User: The target is S-adenosylhomocysteine hydrolase from Gammaproteobacteria, possibly just one domain: MKTTYENSLKYKILNRIKNIPGNVVLHSDFENLGSYRQISRVLNIFLKEGRLAKISFGIYAKAELSEYIGETVLKTSFSIVAKEALNRLSVEWDLTAAQKNYNEGKTTQIPVHPSVRLKSRCRREFSFGNLSLRYENNIYAR
The starting design is a 66-residue minibinder: QEIWVDRKEIEEVEEVIEKYKDVKDEGEFAKLILKDVENKNALLYVLDNSPNNSPAFSTLDYLLSQ

A model of the two together, with the target as the first chain:
Amino acid sequence: MKTTYENSLKYKILNRIKNIPGNVVLHSDFENLGSYRQISRVLNIFLKEGRLAKISFGIYAKAELSEYIGETVLKTSFSIVAKEALNRLSVEWDLTAAQKNYNEGKTTQIPVHPSVRLKSRCRREFSFGNLSLRYENNIYAR
Amino acid sequence: QEIWVDRKEIEEVEEVIEKYKDVKDEGEFAKLILKDVENKNALLYVLDNSPNNSPAFSTLDYLLSQ
């Protein structure tokens, strides 16, 4: 049985999610609404319902439960969501050299795997299912 | 190991998607795309680089990851 307080917190969080622009939802977006553990419990409910998908620790994407496959799917492409997450974390990034060359018509081939070039430090890993974000030139000399 | 796809293969995938643009049933759409697309990696690229909010694209992405 759910308490009246937990039901109220669930509605407050759901309403805030609807008002967050874009596709990324941070655990910290709700820190003024309840304790960390209470917020985590509500977010886990939304994961089970398919309203959210977890893409990194404390970082979620808006999602929906697919009627055709019965699984949680993202509302947009993973690459778009992952880039929005970097922006929410104030991580600077750019297109990879391969993507720039492809866009400029200098090459006709492009890597399939989602990738960005980091311009500031980030050790976060982003994934959803078998999709993950790779970092070009992820070397210490950055 | 890094998989690359060519612009021609991407264009061929886009043509298959256009061929079936009027198919309203998301499951049937996914089935037809997977049947006609030869390069599944090019399909993955197109799906992941579309700004599309279509559940059909998300369903295809899930099916390809199986």
Where does it sit?

Expert: The binder's short strand pairs with the target's backbone from Thr108 to Val112, beside target Tyr102. Its helices lie against the target's Tyr68 to Ser79 stretch and reach Asn130. Every structure and outcome here is computed, with no binding measurements behind it.

User: What does V5D/S65N do? Binder Val5 pairs with the backbone of target Ile110 and rests on Val112, while binder Ser65 hydrogen-bonds through its backbone to target Asn130.

Expert: Predicted affinity decreases sharply, and the variant cannot be placed reliably on the target. A charged aspartate beside greasy Val112 may disrupt the strand pairing, though the two mutations are not separated. The starting design remains the running best.

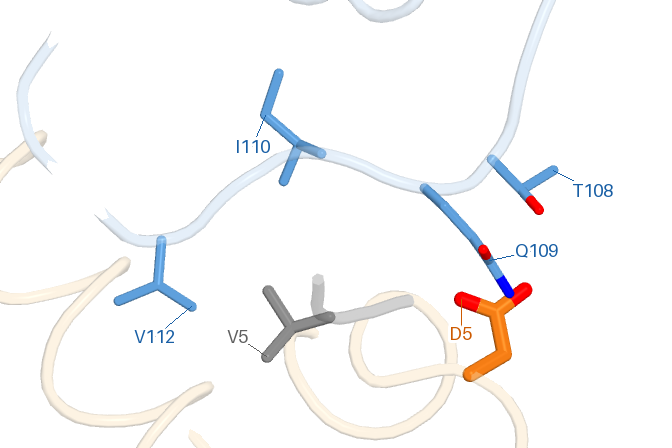
V5D, overlaid on the starting pose, is shown near Ile110 and Val112, with the old side chain gray, the new one orange and target residues blue. The close-ups each come from a single predicted structure, whose polar contacts are dashed; the text counts only contacts that most of the models share.

User: And D48T? Binder Asp48 hydrogen-bonds to target Ser77, Phe78 and Ser79.

Expert: Predicted affinity holds steady, so it is not adopted. Thr48 makes backbone bonds to Ser77 and Ser79 and touches target Leu131. Binder Asn49 and Ser50 add bonds to the same serines, perhaps compensating for the lost carboxylate.

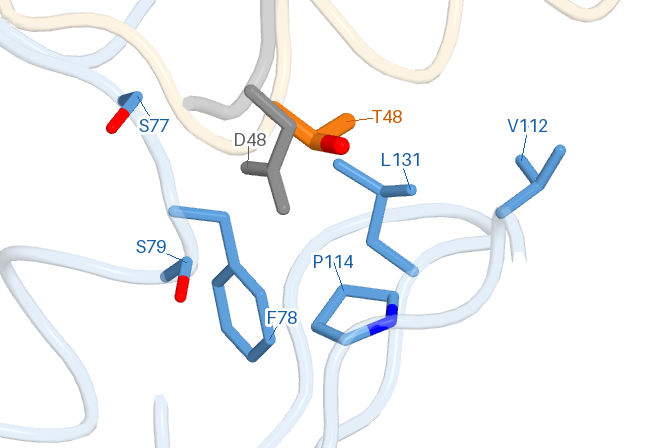
D48T is shown with target Ser77, Phe78, Ser79 and Leu131.

User: Binder Arg7 lies on target Tyr102 and Thr108, bonds to the backbone of Tyr102 and Thr107, and pairs its own backbone with Thr108. What about R7M?

Expert: It is expected to leave affinity unchanged. Methionine keeps the packing and backbone pairing, suggesting that the arginine's side-chain bonds add little.

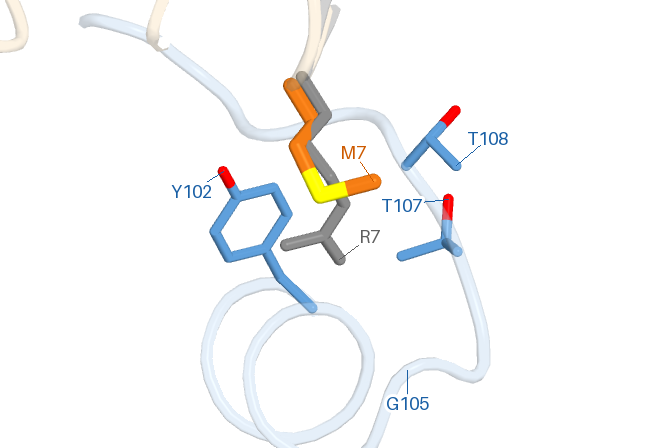
R7M is shown with target Tyr102, Thr107 and Thr108.

User: How does I3L/N53Q fare? Binder Ile3 pairs with the backbone of target Val112, and binder Asn53 only grazes target Lys75.

Expert: Predicted affinity is about the same. Leu3 keeps the pairing and leans on Val112, Gln53 reaches target Ser77, and binder Leu63 meets target Tyr68. These additions apparently count for little.

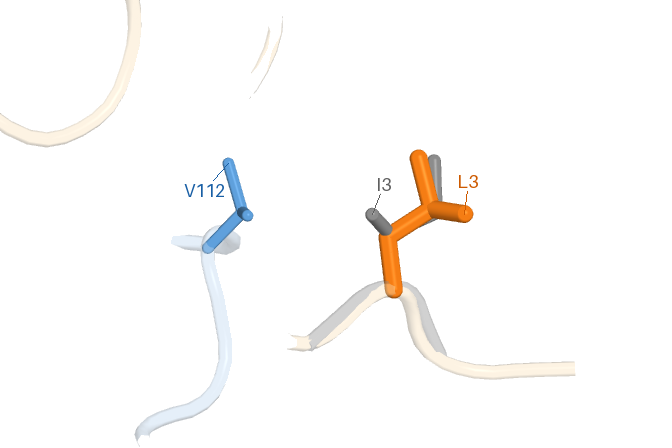
I3L is shown beside target Val112.

User: What about N52Q, where the binder's asparagine skims target Lys75, Thr76 and Ser77?

Expert: No real change in affinity is predicted. Gln52 finds no lasting partner, but there was probably little to lose at this loop position.

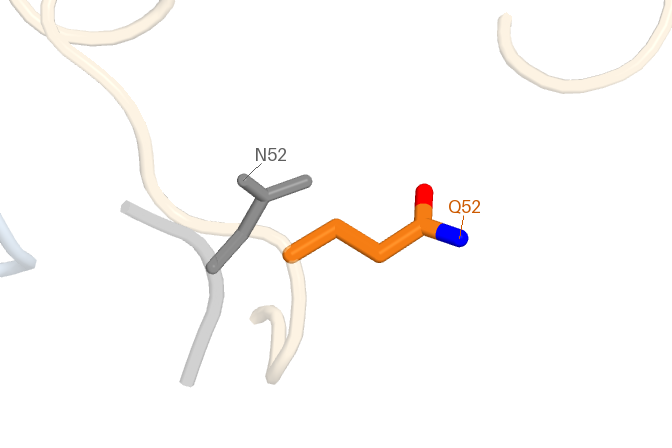
N52Q is shown, with no target residue near enough to draw.

User: Binder Tyr62 rests on target Ile69 and Glu71. What happens with Y62F?

Expert: Predicted affinity stays level. Phenylalanine covers the same two residues, so the ring seems to serve without its hydroxyl.

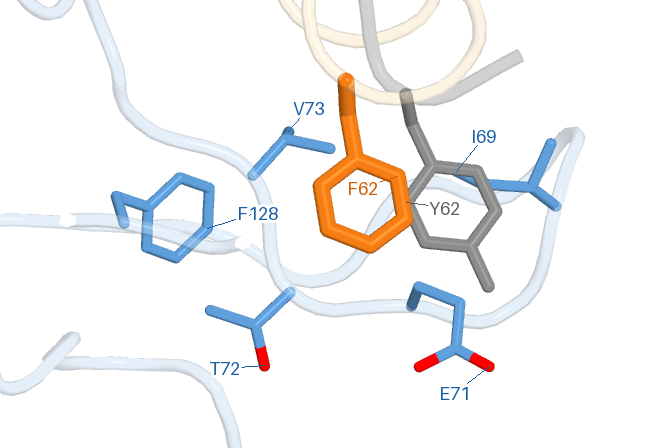
Y62F is shown with target Ile69, Glu71, Val73 and Phe128.

User: And R7Q, replacing the arginine that lies on target Tyr102 and Thr108?

Expert: Affinity is expected to stay much the same. Gln7 retains that packing and the backbone pairing, although binder Asp6 no longer lies against Thr108. A positive charge appears unnecessary here.

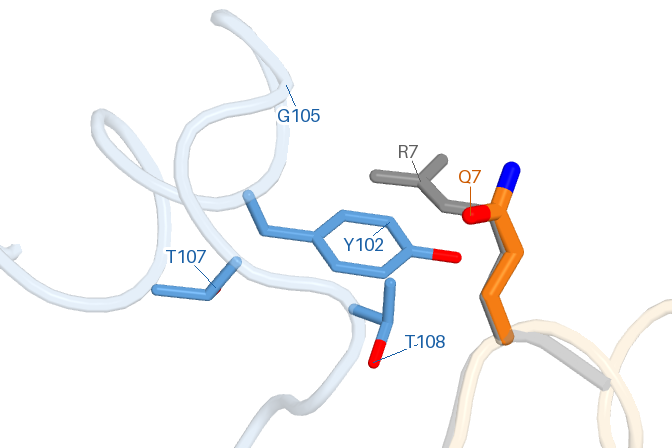
R7Q is shown with target Tyr102, Thr107 and Thr108.

User: What does D61E do? Binder Asp61, in the last helix, just brushes target Leu131.

Expert: This mutation is expected to enhance affinity, and the variant becomes the running best. Glu61 lies against target Ser77 and Leu131 and hydrogen-bonds to the backbone of Phe78, while binder Tyr62 gains contact with target Phe128. The extra methylene probably lets the carboxylate reach a backbone NH that aspartate falls short of.

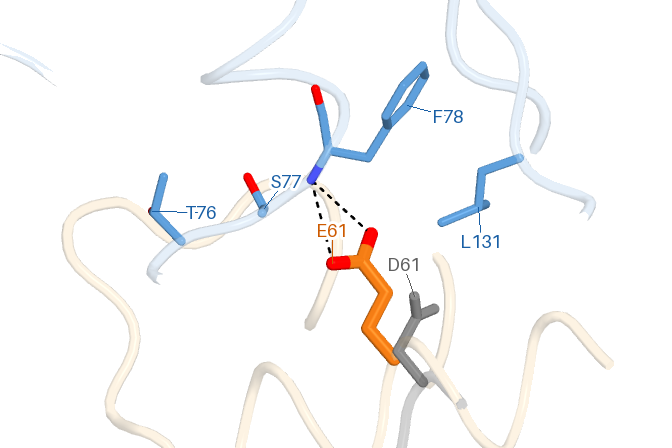
D61E is shown with target Ser77, Phe78 and Leu131.

User: With Glu61 in place, how about E2I/G27Y? Binder Glu2 touches target Pro111 and forms a salt bridge with Arg134; binder Gly27 hardly meets target Tyr68.

Expert: Predicted affinity barely moves. Ile2 rests on target Pro111 and His113, Tyr27 on Tyr68, and binder Pro51 on target Ile80. The salt bridge goes, however, and binder Trp4 and Tyr45 lose contact with target Ala98 and Val112, respectively. Gains and losses may cancel.

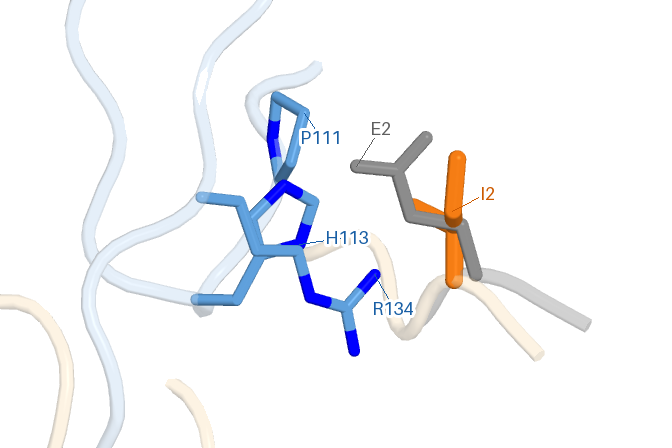
E2I is shown with target Pro111, His113 and Arg134.

User: What about R7G, removing the side chain that lies on target Tyr102 and Thr108?

Expert: It is expected to have little effect on affinity. Gly7 keeps only the backbone pairing with Thr108. Binder Ile10 leaves Tyr102, while binder Ser50 gains a bond to target Ser77. What position 7 contributes seems to come mainly from its backbone.

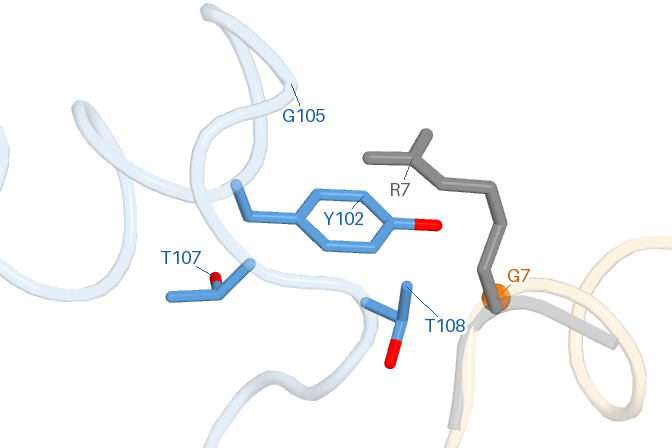
R7G is shown with target Tyr102, Thr107 and Thr108.

User: And D48E/P55R? Binder Asp48 bonds along target Ser77 to Ser79, and binder Pro55 touches target Glu64.

Expert: Predicted affinity is essentially unchanged. Glu48 keeps the backbone bond to Ser77 and touches target Pro114, but loses Phe78 and Ser79. Arg55 lies on target Glu64 and Ser66 and forms a salt bridge with Glu64, which may offset that loss.

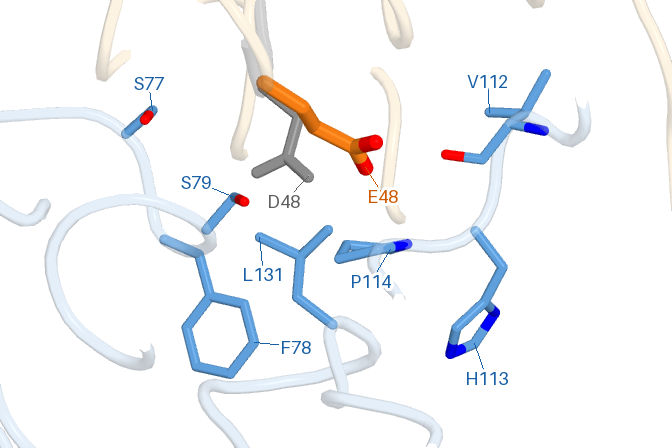
D48E is shown with target Ser77, Phe78, Ser79 and Pro114.

User: In the running best, binder Asn52 hydrogen-bonds through its backbone to target Thr76. What does N52D do?

Expert: It leaves predicted affinity about where it was. Asp52 only skims Thr76, so that bond looks dispensable.

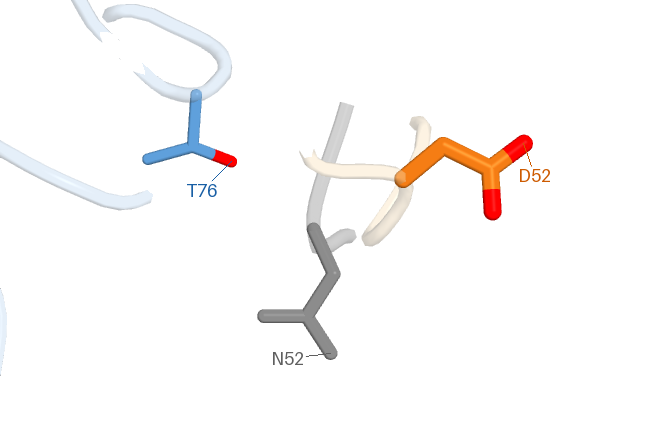
N52D is shown beside target Thr76.

User: What about E61P? Binder Glu61 touches target Ser77 and Leu131 and bonds to the Phe78 backbone.

Expert: Predicted affinity decreases, so Glu61 stays. Pro61 holds no stable contact, and binder Tyr62 loses target Val73 and Phe128. Proline cannot supply the carboxylate's bond, and its ring may distort the helix that positions Tyr62.

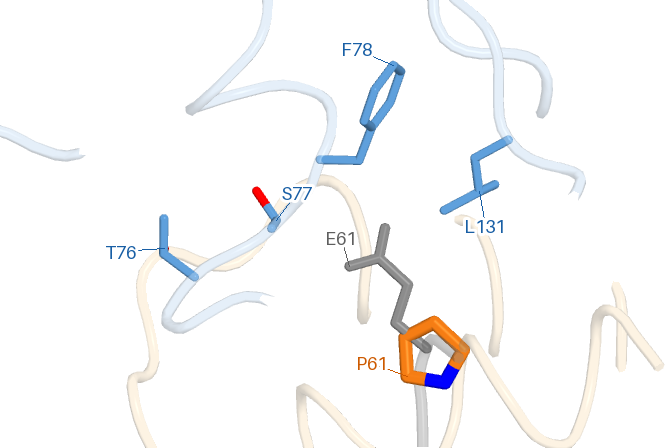
E61P is shown with target Ser77, Phe78 and Leu131.

User: How does A30V/P55I fare? Binder Ala30 scarcely reaches target Tyr68, and binder Pro55 rests on target Glu64.

Expert: Predicted affinity increases, making this variant the running best. Val30 settles against Tyr68, Ile55 spans target Glu64 and Ser66, and binder Ser50 gains a backbone bond to target Ser77. Larger, branched hydrophobic side chains plausibly fill gaps at the interface, but neither mutation can be credited alone.

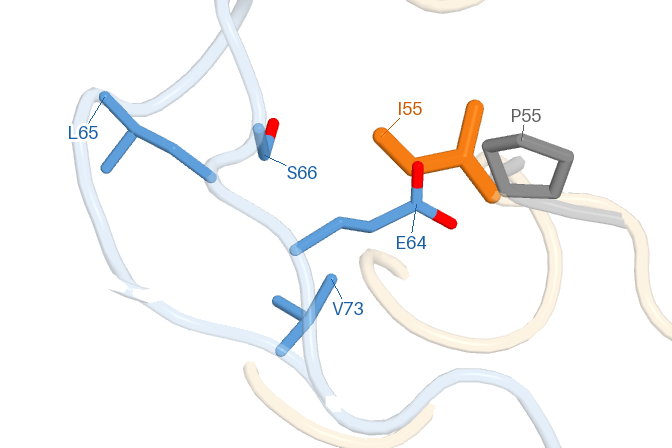
P55I is shown with target Glu64, Leu65, Ser66 and Val73.

User: On that background, what about R7V? The arginine still bonds to target Tyr102 and Thr107 and lies on Tyr102 and Thr108.

Expert: No shift in affinity is expected. Val7 keeps the packing and, like every substitution tried here, the backbone pairing with Thr108, which likely explains the tolerance.

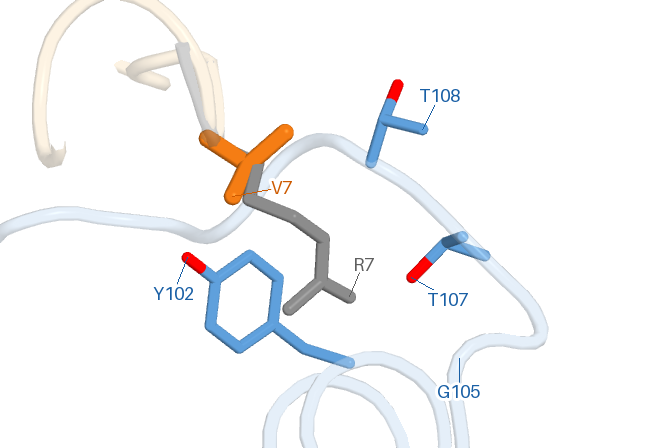
R7V is shown with target Tyr102, Thr107 and Thr108.

User: And L47T/S65V? Binder Leu47 grazes target Ser77; binder Ser65 has its backbone bond to target Asn130 and touches Leu131.

Expert: Predicted affinity remains similar. Thr47 stays marginal, while Val65 keeps the bond and lies against both Asn130 and Leu131. Binder Glu2 gains contact with target Pro111, and binder Ser50 loses its bond to Ser77. The serine hydroxyl at 65 seems unnecessary.

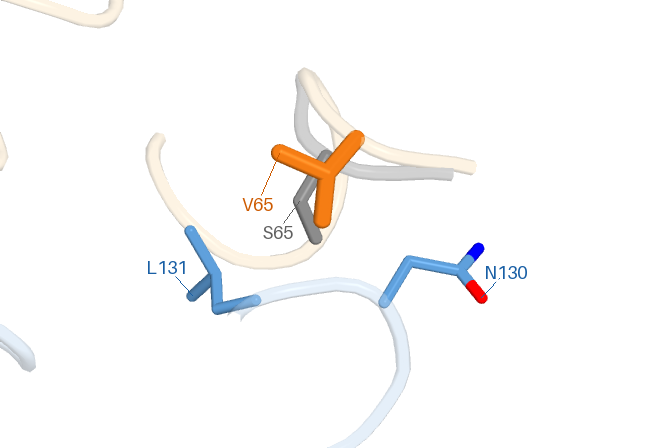
S65V is shown with target Asn130 and Leu131.

User: What does K31Q/N53D do? Binder Lys31 lies on target Tyr68, and binder Asn53 brushes target Lys75 and Thr76.

Expert: The pair is expected to be neutral for affinity. Gln31 keeps the packing and adds a hydrogen bond to Tyr68, Asp53 merely skims Lys75, and binder Glu2 meets target Pro111. The new bond may do little more than replace one to water.

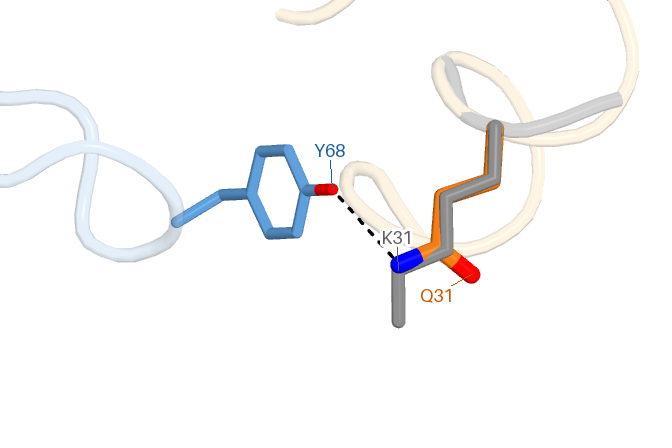
K31Q is shown beside target Tyr68.

User: How about I3Q? Binder Ile3 now both pairs with and rests on target Val112.

Expert: Predicted affinity hardly differs. Gln3 preserves both interactions, and binder Glu2 again touches target Pro111. As with leucine, the backbone bond survives, so side-chain identity seems secondary.

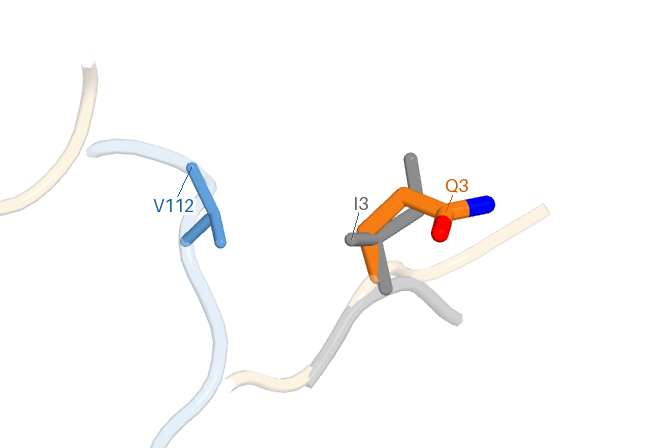
I3Q is shown beside target Val112.

User: And Q1E/L47N? Binder Gln1 rests on target Pro111 and Arg134, while binder Leu47 only grazes target Ser77.

Expert: This variant is expected to reduce affinity and is not kept. Glu1 has no lasting contact, and Asn47 remains marginal. Binder Asp48 loses hydrogen bonds to target Phe78 and Ser79, and binder Ser50 loses its bond to Ser77, although binder Glu61 gains packing on Ser77 and Phe78. Asn47 may unsettle its neighbors, but Asp48's bonds are lost without penalty in other variants, so the contacts do not fully explain the drop, and either mutation could be responsible.

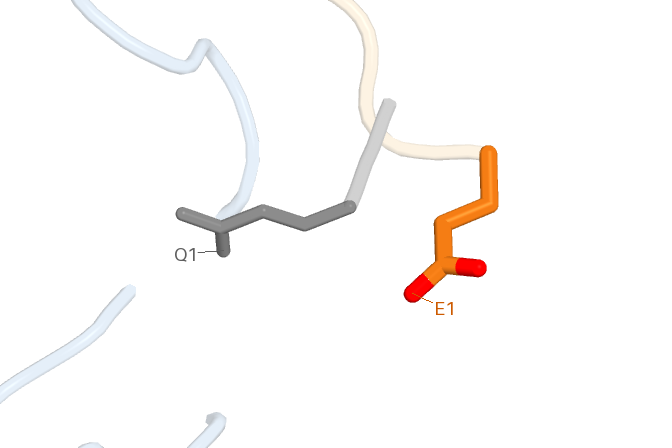
Q1E is shown with the old binder overlaid on the new pose and no target residue near enough to draw.

User: Which design is best overall?

Expert: The one carrying A30V/P55I/D61E. Its predicted affinity is far higher than the starting design's, and its interface is modelled with confidence.
Its sequence is: QEIWVDRKEIEEVEEVIEKYKDVKDEGEFVKLILKDVENKNALLYVLDNSPNNSIAFSTLEYLLSQ

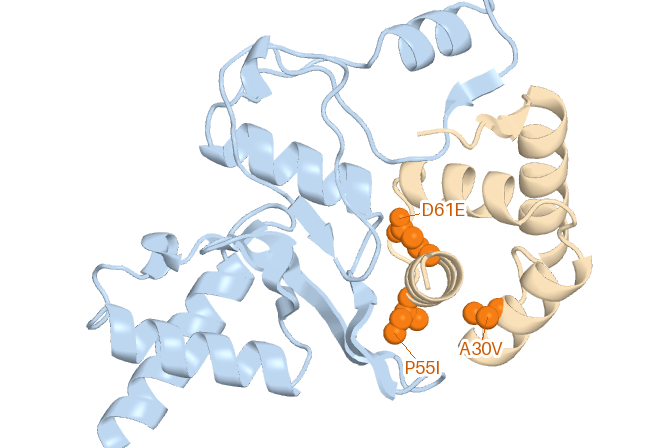
The final complex is shown with the target pale blue, the binder pale orange and the side chains that differ from the start as orange spheres.

User: So what does this target want from a binder?

Expert: The predictions favor backbone pairing from binder positions 3, 5 and 7 to target Val112, Ile110 and Thr108. Side chains at 3 and 7 can vary widely. Position 5 is safest kept hydrophobic, alongside binder Trp4, Leu44 and Tyr45, which cover the target's Ile110 to Val112 surface but were never varied.

The clearest single preference is glutamate at binder 61, long enough to reach the backbone of target Phe78. Beside it, either tyrosine or phenylalanine at 62 covers target Ile69 and Glu71. Branched hydrophobic residues at 30 and 55 are favored as a pair, against target Tyr68 and Glu64 to Ser66. Binder 48 holds a backbone bond to target Ser77 as aspartate, threonine or glutamate, while the polar swaps at 52 and 53 make little difference.

The predictions argue against proline at 61, against Q1E/L47N, and most strongly against V5D/S65N. Extra contacts alone are a poor guide, since several variants add them with no rise in predicted affinity.